The target was the IDEAL domain-containing protein from Bacillaceae.

Target sequence: MNISGVIRGYMSKNMGVEEFIVHVATLMEKQLKEWDENYEVYVMKLTDYEFIVKNNDTYYGVDISADEIAELQNKNPFALDKKLWIELEHQGLNILRGYGDYLDKVF

Starting nanobody binder, numbered sequentially along the chain: QVQLQESGGGLVQPGGSLRLSCAASGFTEDIAFERWYRQAPGEEREFVAFIDISGGKTNYADSVKGRFTISRDNGKNTLYLQMNSLKPEDTAVYFCVALQKKGPSSWGQGTQVTVSS

Modelled complex:
Amino acid sequence: MNISGVIRGYMSKNMGVEEFIVHVATLMEKQLKEWDENYEVYVMKLTDYEFIVKNNDTYYGVDISADEIAELQNKNPFALDKKLWIELEHQGLNILRGYGDYLDKVF
Amino acid sequence: QVQLQESGGGLVQPGGSLRLSCAASGFTEDIAFERWYRQAPGEEREFVAFIDISGGKTNYADSVKGRFTISRDNGKNTLYLQMNSLKPEDTAVYFCVALQKKGPSSWGQGTQVTVSS
């Protein structure tokens, strides 16, 4: 997946915390679906946010606070993506090669 | 939007049983998961049970494993929580939640469960 760093920079500066994690979830789902169409991503808000990745019967979940999302959102345009990808990999999600430059910009 | 209504709470003695219900209405086709949470006064909300709408996959908090059973009635859009061997520690407001694909979660108003001798 290809991504514009300029557009992402605009979005990270102008979106609220909830809009931004939902936007990141949408893009991460597109990248996951390059590897397996059965990947689905969900965002749930309780006290914190829960970022859920489902592949058939397999589930991965990352809890992240609004404050941490805001911190990462302000650090650089792809810091939230990187945090979420690293946490998912620690839970056993297999990160493969993507087409395009998205993962190169994240990592 | 999905609307959720919990029922079945009440006062029960230790060792007793209750069955909670959560009726879903509105645009229920977008629901992927359903869960029960509980919150005691002055406590954070605690996960209780999970069901995957498509496959009947379930998961439970360790504190309720073997005592609580989550289930769904196919065709009625109703989620259940069967609570057996209730303890005073189970006293809380119980909430159902429906998770939809990318968007805000829908929550019920909650139903009070009180376990007291």
């Amino acid at each position: 997946m290809n991504i514009s760093g300029v557009i992402r920079g605009y979005m990270s500066k102008n979106m609220g915390v909830e809009e931004f994690i939902v936007h990141v979830a949408t893009l991460m789902e597109k990248q996951l679906k390059e590897w397996d169409e059965n990947y689905e991503v969900y965002v749930m808000k309780l006290t914190d946010y829960e970022f859920i990745v489902k592949n058939n019967d397999t589930y991965y979940g990352v809890d992240i606070s609004a404050d941490e999302i805001a911190e990462l959102q302000n650090k650089n345009p792809f810091a939230l993506d990187k945090k979420l990808w690293i946490e998912l990999e620690h839970q056993g999600l297999n990160i493969l090669r993507g087409y395009g430059d998205y993962l190169d910009k994240v990592f | 939007q999905v609307q959720l209504q919990e029922s079945g709470g009440g006062l029960v003695q230790p060792g007793g049983s209750l069955r909670l219900s959560c009726a879903a209405s509105g645009f229920t086709e977008d629901i992927a998961f359903e869960r029960w949470y509980r919150q005691a006064p002055g406590e954070e909300r605690e996960f209780v049970a999970f069901i995957d709408i498509s496959g009947g996959k379930t998961n439970y908090a360790d504190s309720v494993k073997g005592r609580f059973t989550i289930s769904r009635d196919n065709g009625k859009n109703t989620l259940y929580l069967q609570m057996n061997s209730l303890k005073p520690e189970d006293t809380a407001v119980y909430f159902c939640v429906a998770l939809q694909k990318k968007g805000p979660s829908s929550w019920g108003q909650g139903t009070q469960v009180t376990v007291s001798s």

All structures and binding outcomes here were computed, and none was measured.

The first step, Ala32Gly/Lys101Arg, made the binder much more likely to bind, by the model, and gave the new parent sequence. In CDR3, Lys101 had rested on target Tyr42. Arg101 kept that contact, reached target Glu40 and formed a salt bridge with target Glu29, although it stayed near the target's positive Lys33. Gly32 in CDR1 largely let go of Tyr42. Arginine's longer reach plausibly helped, but neither mutation was tested alone.

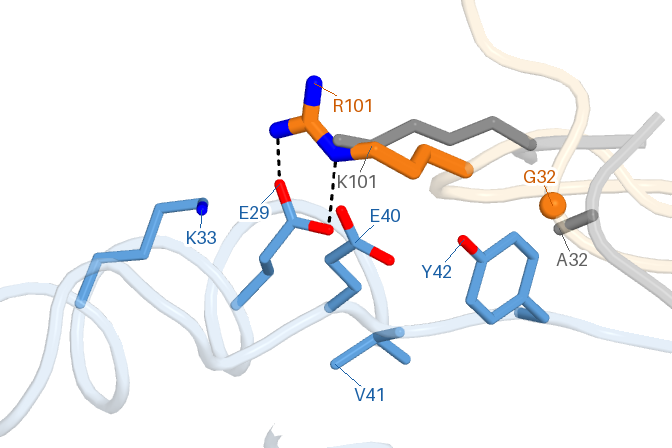
Lys101Arg and Ala32Gly near target Glu29, Lys33, Glu40 and Tyr42, with old side chains gray, new ones orange and target residues blue. Here and below, any dashes link polar atoms that lie close in one sampled model; the discussion ignores those that don't recur across predictions.

With Gln100Ser/Ser105Lys, both in CDR3, predicted binding became far less likely, and the parent sequence stayed. Gln100 had only brushed the target, whereas Ser105 lay against target Met44 and hydrogen-bonded to the backbone of target Val43 and Lys45. A long lysine may not have suited that strand edge, but the model could not place the variant reliably.

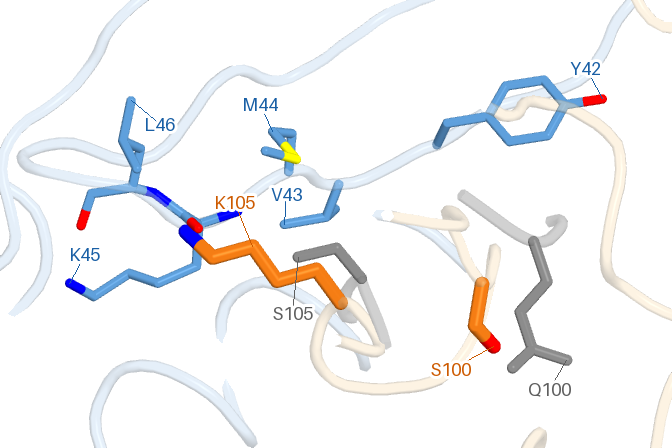
Ser105Lys and Gln100Ser laid onto the parent pose, by target Tyr42 through Leu46.

Phe33Asn/Val97Phe was much less likely to bind in the model. Phe33 in CDR1 had sat against target Tyr42, Lys54 and Tyr59, and Val97 in CDR3 against target Met44. No dependable pose emerged, and either losing a ring or crowding Met44 could have been responsible.

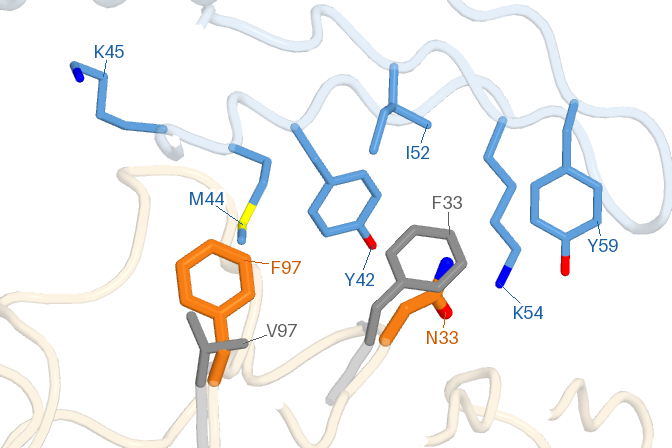
Phe33Asn and Val97Phe laid onto the parent pose, near target Tyr42, Met44, Lys54 and Tyr59.

Leu99Ile raised the predicted likelihood of binding and was carried forward. This CDR3 residue touched target Tyr42 and Met44 both before and after, while binder Phe33 gained contact with target Ile52. Branching closer to the backbone may have let the hydrophobic side chains settle together better.

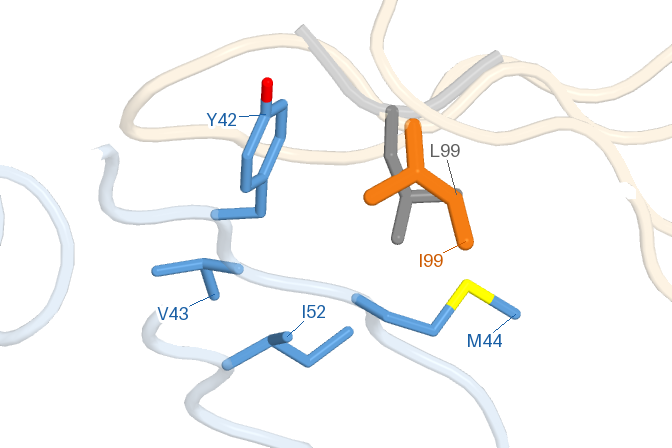
Leu99Ile beside target Tyr42, Met44 and Ile52.

Next came Gly103Gln/Ser105Pro, which the model judged far less likely to bind and could not position with confidence. Gly103 in CDR3 had skimmed target Val22 and Val43, perhaps with little room for a side chain. Proline also lacks the backbone NH and the hydroxyl that Ser105 could offer the target strand.

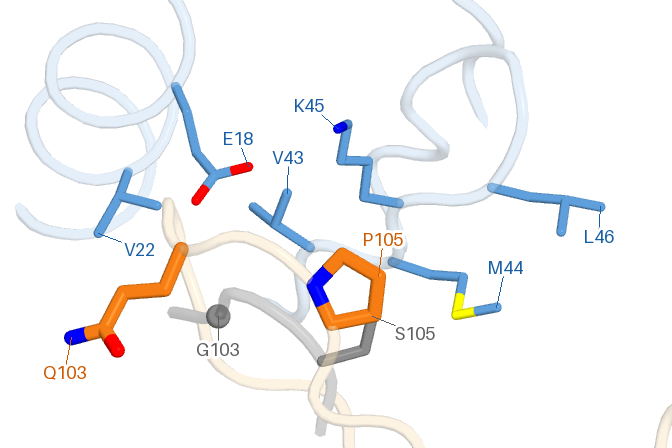
Ser105Pro and Gly103Gln laid onto the parent pose, near target Val22, Val43, Met44 and Lys45.

Gln100Met/Lys102Trp/Gly103Phe made binding much less likely, by the model. These larger hydrophobic CDR3 residues found little to hold: Met100 grazed target Tyr42, Trp102 grazed target Glu29, and Phe103 had no consistent partner. Binder Ser105 lost its backbone hydrogen bond to target Val43, suggesting that the loop had shifted.

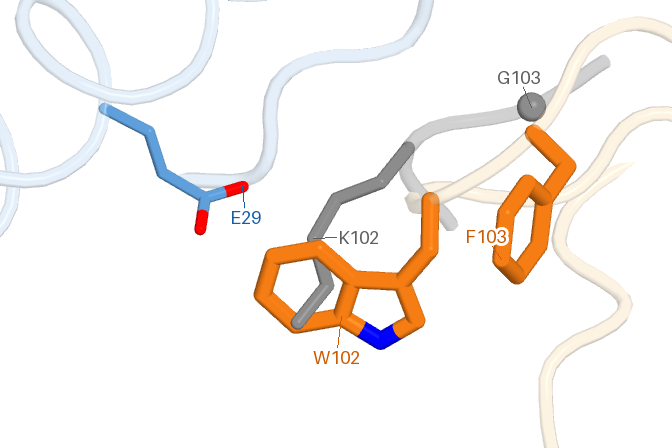
Lys102Trp and Gly103Phe near target Glu29, with the old binder laid onto the new pose.

For Phe33Leu/Lys102Leu, the modelled chance of binding fell. Leu33 kept target Tyr42 and Ile52 but no longer reached target Lys54 or Tyr59. Leu102 settled on the target helix at Ala25, Thr26 and Glu29, which lysine had at most brushed, and made a backbone hydrogen bond to target Val41. Those gains did not rescue the pair.

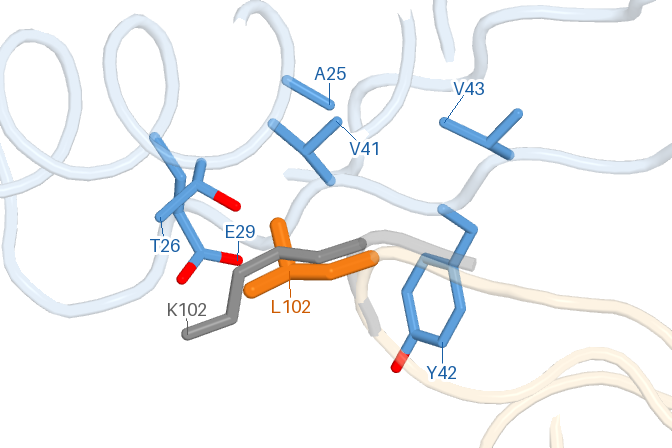
Lys102Leu beside target Ala25, Thr26, Glu29 and Val41.

The Phe33Tyr/Val97Thr/Gly103Glu step left the binder far less likely to bind, by the model. It added polar groups where the parent sequence had met target Tyr42, Ile52, Met44 and Val22 with nonpolar ones. Burying them could have been costly, though without a trustworthy pose no single cause stood out.

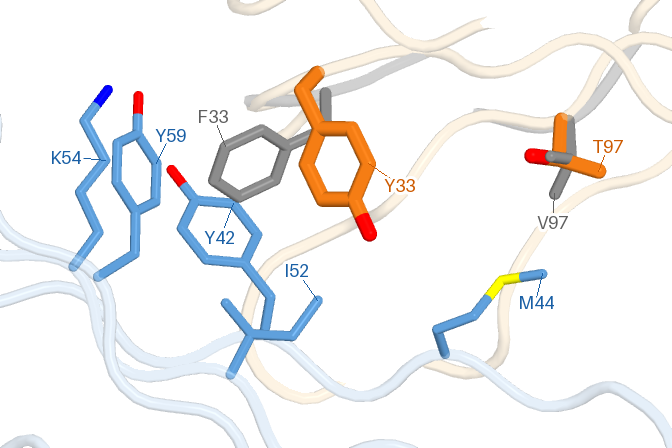
Phe33Tyr and Val97Thr laid onto the parent pose, near target Tyr42, Met44, Ile52 and Tyr59.

Phe33Leu alone was predicted to be much less likely to bind, and yielded no reliable pose. Leucine is hydrophobic too, so the broad, flat ring spanning target Tyr42, Ile52, Lys54 and Tyr59 probably mattered. Why the loss was milder alongside Lys102Leu remained uncertain.

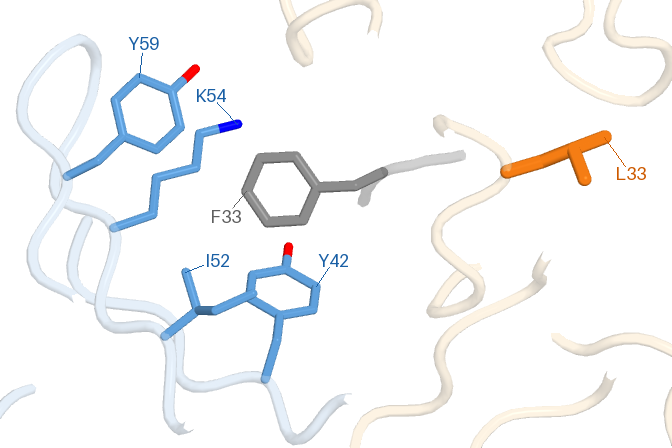
Phe33Leu laid onto the parent pose, among target Tyr42, Ile52, Lys54 and Tyr59.

Ser105Pro by itself sharply lowered the modelled likelihood of binding. The complex could not be placed confidently, which suggested that, in this parent sequence, the loop relied on serine's hydrogen bonds to the backbone of target Val43 and Lys45.

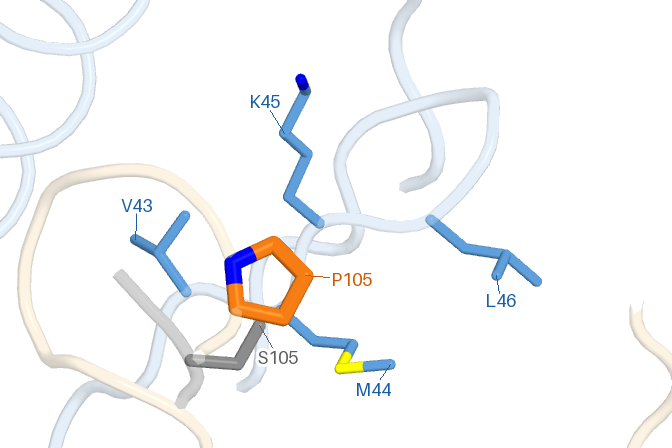
Ser105Pro laid onto the parent pose, along target Val43, Met44 and Lys45.

The model rated Lys57Ile/Lys102Leu/Ser105Pro far less likely to bind. In CDR2, Ile57 added target Asp57 to the existing contact with target Tyr59, and Leu102 again lay on the target helix. Pro105 kept target Met44 but lost serine's hydrogen bonds. Binder Pro104 also left target Glu18, and binder Trp107 lost a hydrogen bond to the backbone of target Lys45.

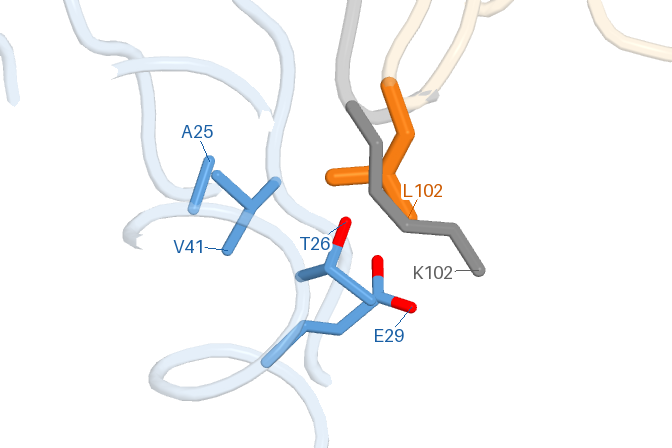
Lys102Leu near target Ala25, Thr26, Glu29 and Val41.

Tested alone, Lys102Leu was less likely to bind, by the model. Leucine again met target Ala25, Thr26 and Glu29 and made the backbone hydrogen bond to target Val41, while binder Arg101 moved away from target Lys33. These contacts looked favorable and did not explain the decline. Lysine's charge may have suited the neighborhood of Glu29.

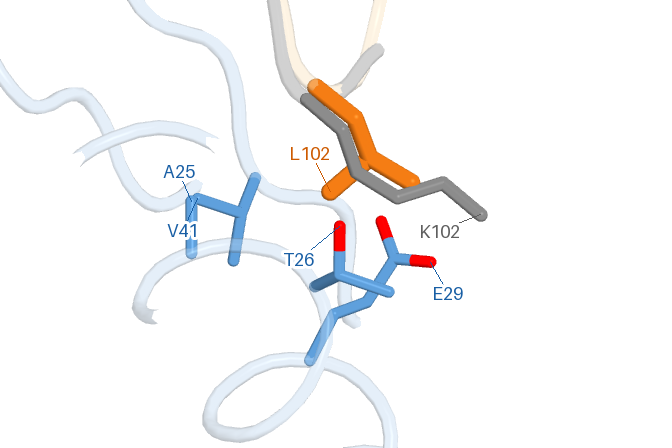
Lys102Leu on its own, against target Ala25, Thr26, Glu29 and Val41.

Gln100Ile brought a steep drop in the predicted chance of binding, with no dependable pose. Glutamine had made only glancing contact with target Tyr42 and Val43, so its importance may have lain in shaping CDR3.

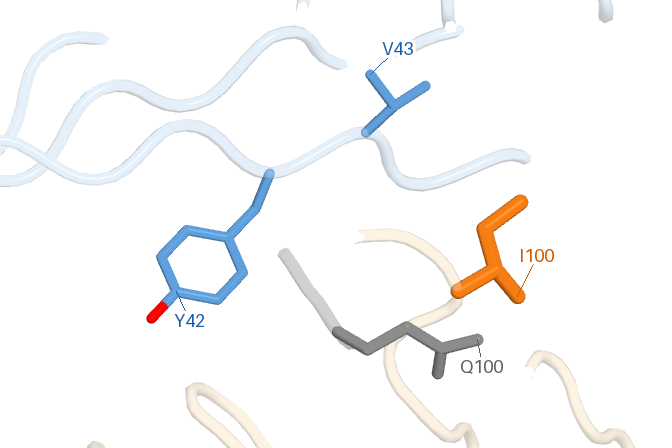
Gln100Ile laid onto the parent pose, near target Tyr42 and Val43.

Arg35Ser/Ile99Phe/Pro104Ile came out less likely to bind in the model. Phe99 added target Ile52, and Ile104 extended from target Glu18 to Val22, Val43 and Tyr49. However, Ser35 in CDR1 gave up the salt bridge to target Glu50, binder Phe33 lost target Lys54 and Tyr59, and binder Asp52 lost its hydrogen bond to Tyr59. The losses apparently outweighed the extra packing.

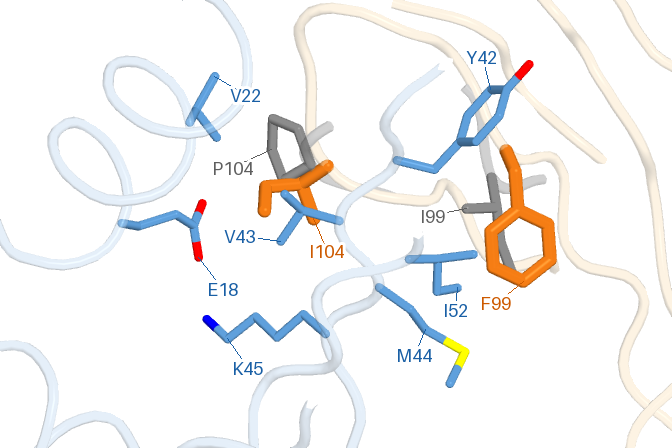
Pro104Ile and Ile99Phe near target Glu18, Val22, Tyr42, Met44 and Ile52.

After Asp30Gly in CDR1, binding was predicted to be much less likely. Both residues merely brushed target Tyr42, so the contacts offered no explanation. Glycine may have made the loop too flexible.

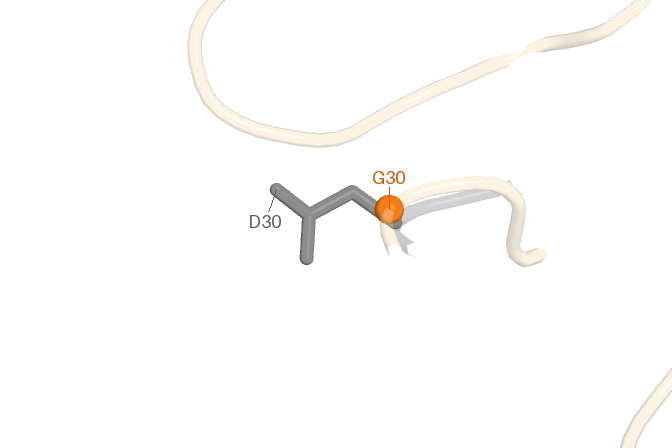
Asp30Gly, with no target residue close enough to be drawn.

Asp52Val/Val97Ile/Pro104Lys was far less likely to bind, by the model, and no pose was convincing. Asp52 in CDR2 had formed a salt bridge with target Lys54 and a hydrogen bond to target Tyr59, neither of which a valine side chain can make. That was a plausible cause, though the mutations beside target Met44 and Glu18 could have contributed.

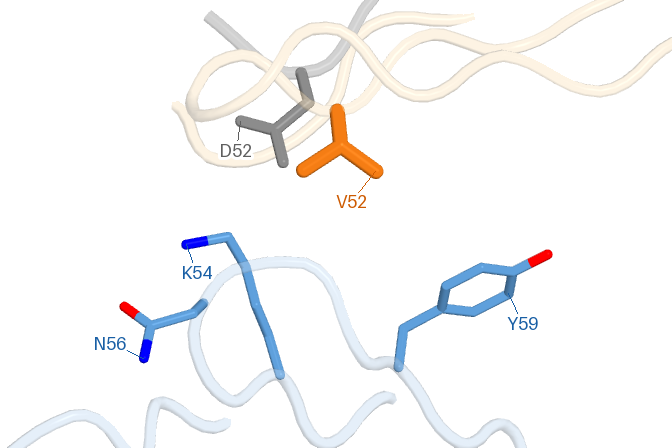
Asp52Val near target Lys54, Asn56 and Tyr59.

With Lys57Ile/Pro104Leu/Ser105Pro, the binder became more likely to bind, by the model, and this became the parent sequence. Ile57 lay on target Asp57 and Tyr59, and Leu104 kept target Glu18 while reaching target Val22. Pro105 held target Met44, although the hydrogen bonds from binder positions 105 and 107 were gone. The earlier variant with Ile57 and Pro105 differed only in having Leu102 and Pro104. Proline at 105 thus seemed to depend on its neighbors, perhaps fitting better once it no longer followed another proline.

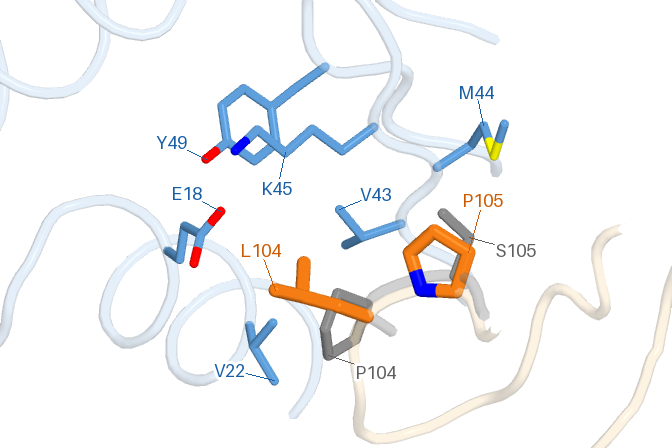
Pro104Leu and Ser105Pro near target Glu18, Val22, Val43 and Met44.

Lys102Trp/Gly103Ile made predicted binding much less likely. Trp102 lay against target Thr26 and hydrogen-bonded to target Glu29, while Ile103 only skimmed target Val43. Farther away, binder Asp52 and Phe33 lost their hold on target Lys54, so the bulkier loop may have tilted the whole binder.

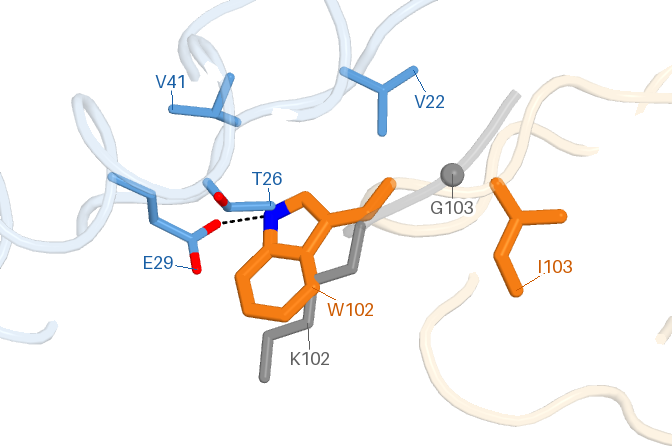
Lys102Trp and Gly103Ile near target Val22, Thr26, Glu29 and Val41.

Arg35Lys/Ser54Trp/Lys102Trp lowered the likelihood of binding in the model, and the parent sequence was kept. Lys35 retained the positive charge but not the salt bridge to target Glu50. In CDR2, Trp54 lost serine's hydrogen bond to target Lys54 and found no steady replacement. Trp102 again engaged target Thr26 and Glu29, evidently without making up the difference.

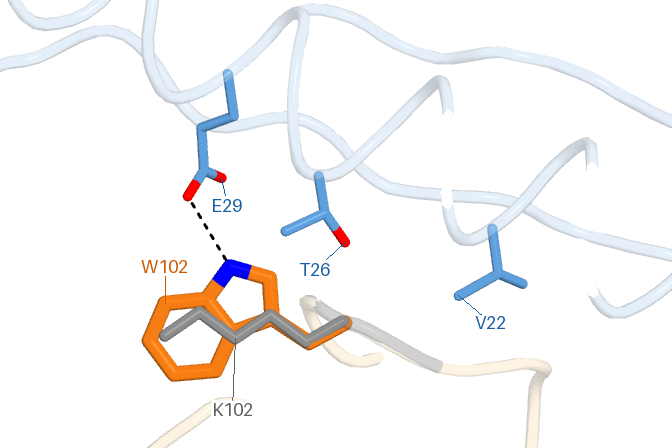
Lys102Trp beside target Val22, Thr26 and Glu29.

The best design overall carried Ala32Gly/Lys57Ile/Leu99Ile/Lys101Arg/Pro104Leu/Ser105Pro. By the model, it was far more likely to bind than the starting nanobody, and its interface was predicted with confidence.

Final sequence: QVQLQESGGGLVQPGGSLRLSCAASGFTEDIGFERWYRQAPGEEREFVAFIDISGGITNYADSVKGRFTISRDNGKNTLYLQMNSLKPEDTAVYFCVAIQRKGLPSWGQGTQVTVSS

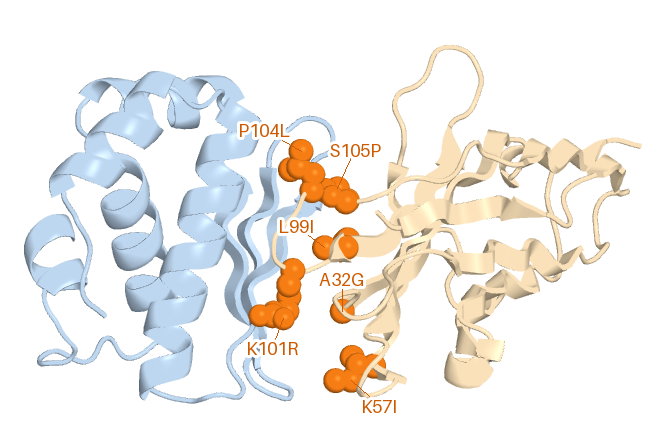
The whole final complex, with the target pale blue, the binder pale orange and side chains that differ from the start as orange spheres.

The predictions favored hydrophobic cover for the target's strands. Binder Phe33 spanned target Tyr42, Ile52, Lys54 and Tyr59, while binder Val97, Ile99 and Pro105, with framework Tyr37 and Trp107, surrounded target Met44. Phenylalanine at 33 and isoleucine at 99 were each preferred to leucine. Around this core, the favored design paired binder Arg101 with target Glu29, Arg35 with target Glu50, and Asp52 and Ser54 with target Lys54. Binder Ile57 covered target Tyr59 and Leu104 reached target Val22, but these were only tested together with Pro105, which fared badly alone.

The predictions argued against trading those polar partners for extra packing, and against bulky hydrophobic residues at binder positions 100, 102 and 103. They favored keeping binder Asp30, Gln100, Lys102 and Gly103, even though these hardly touched the target.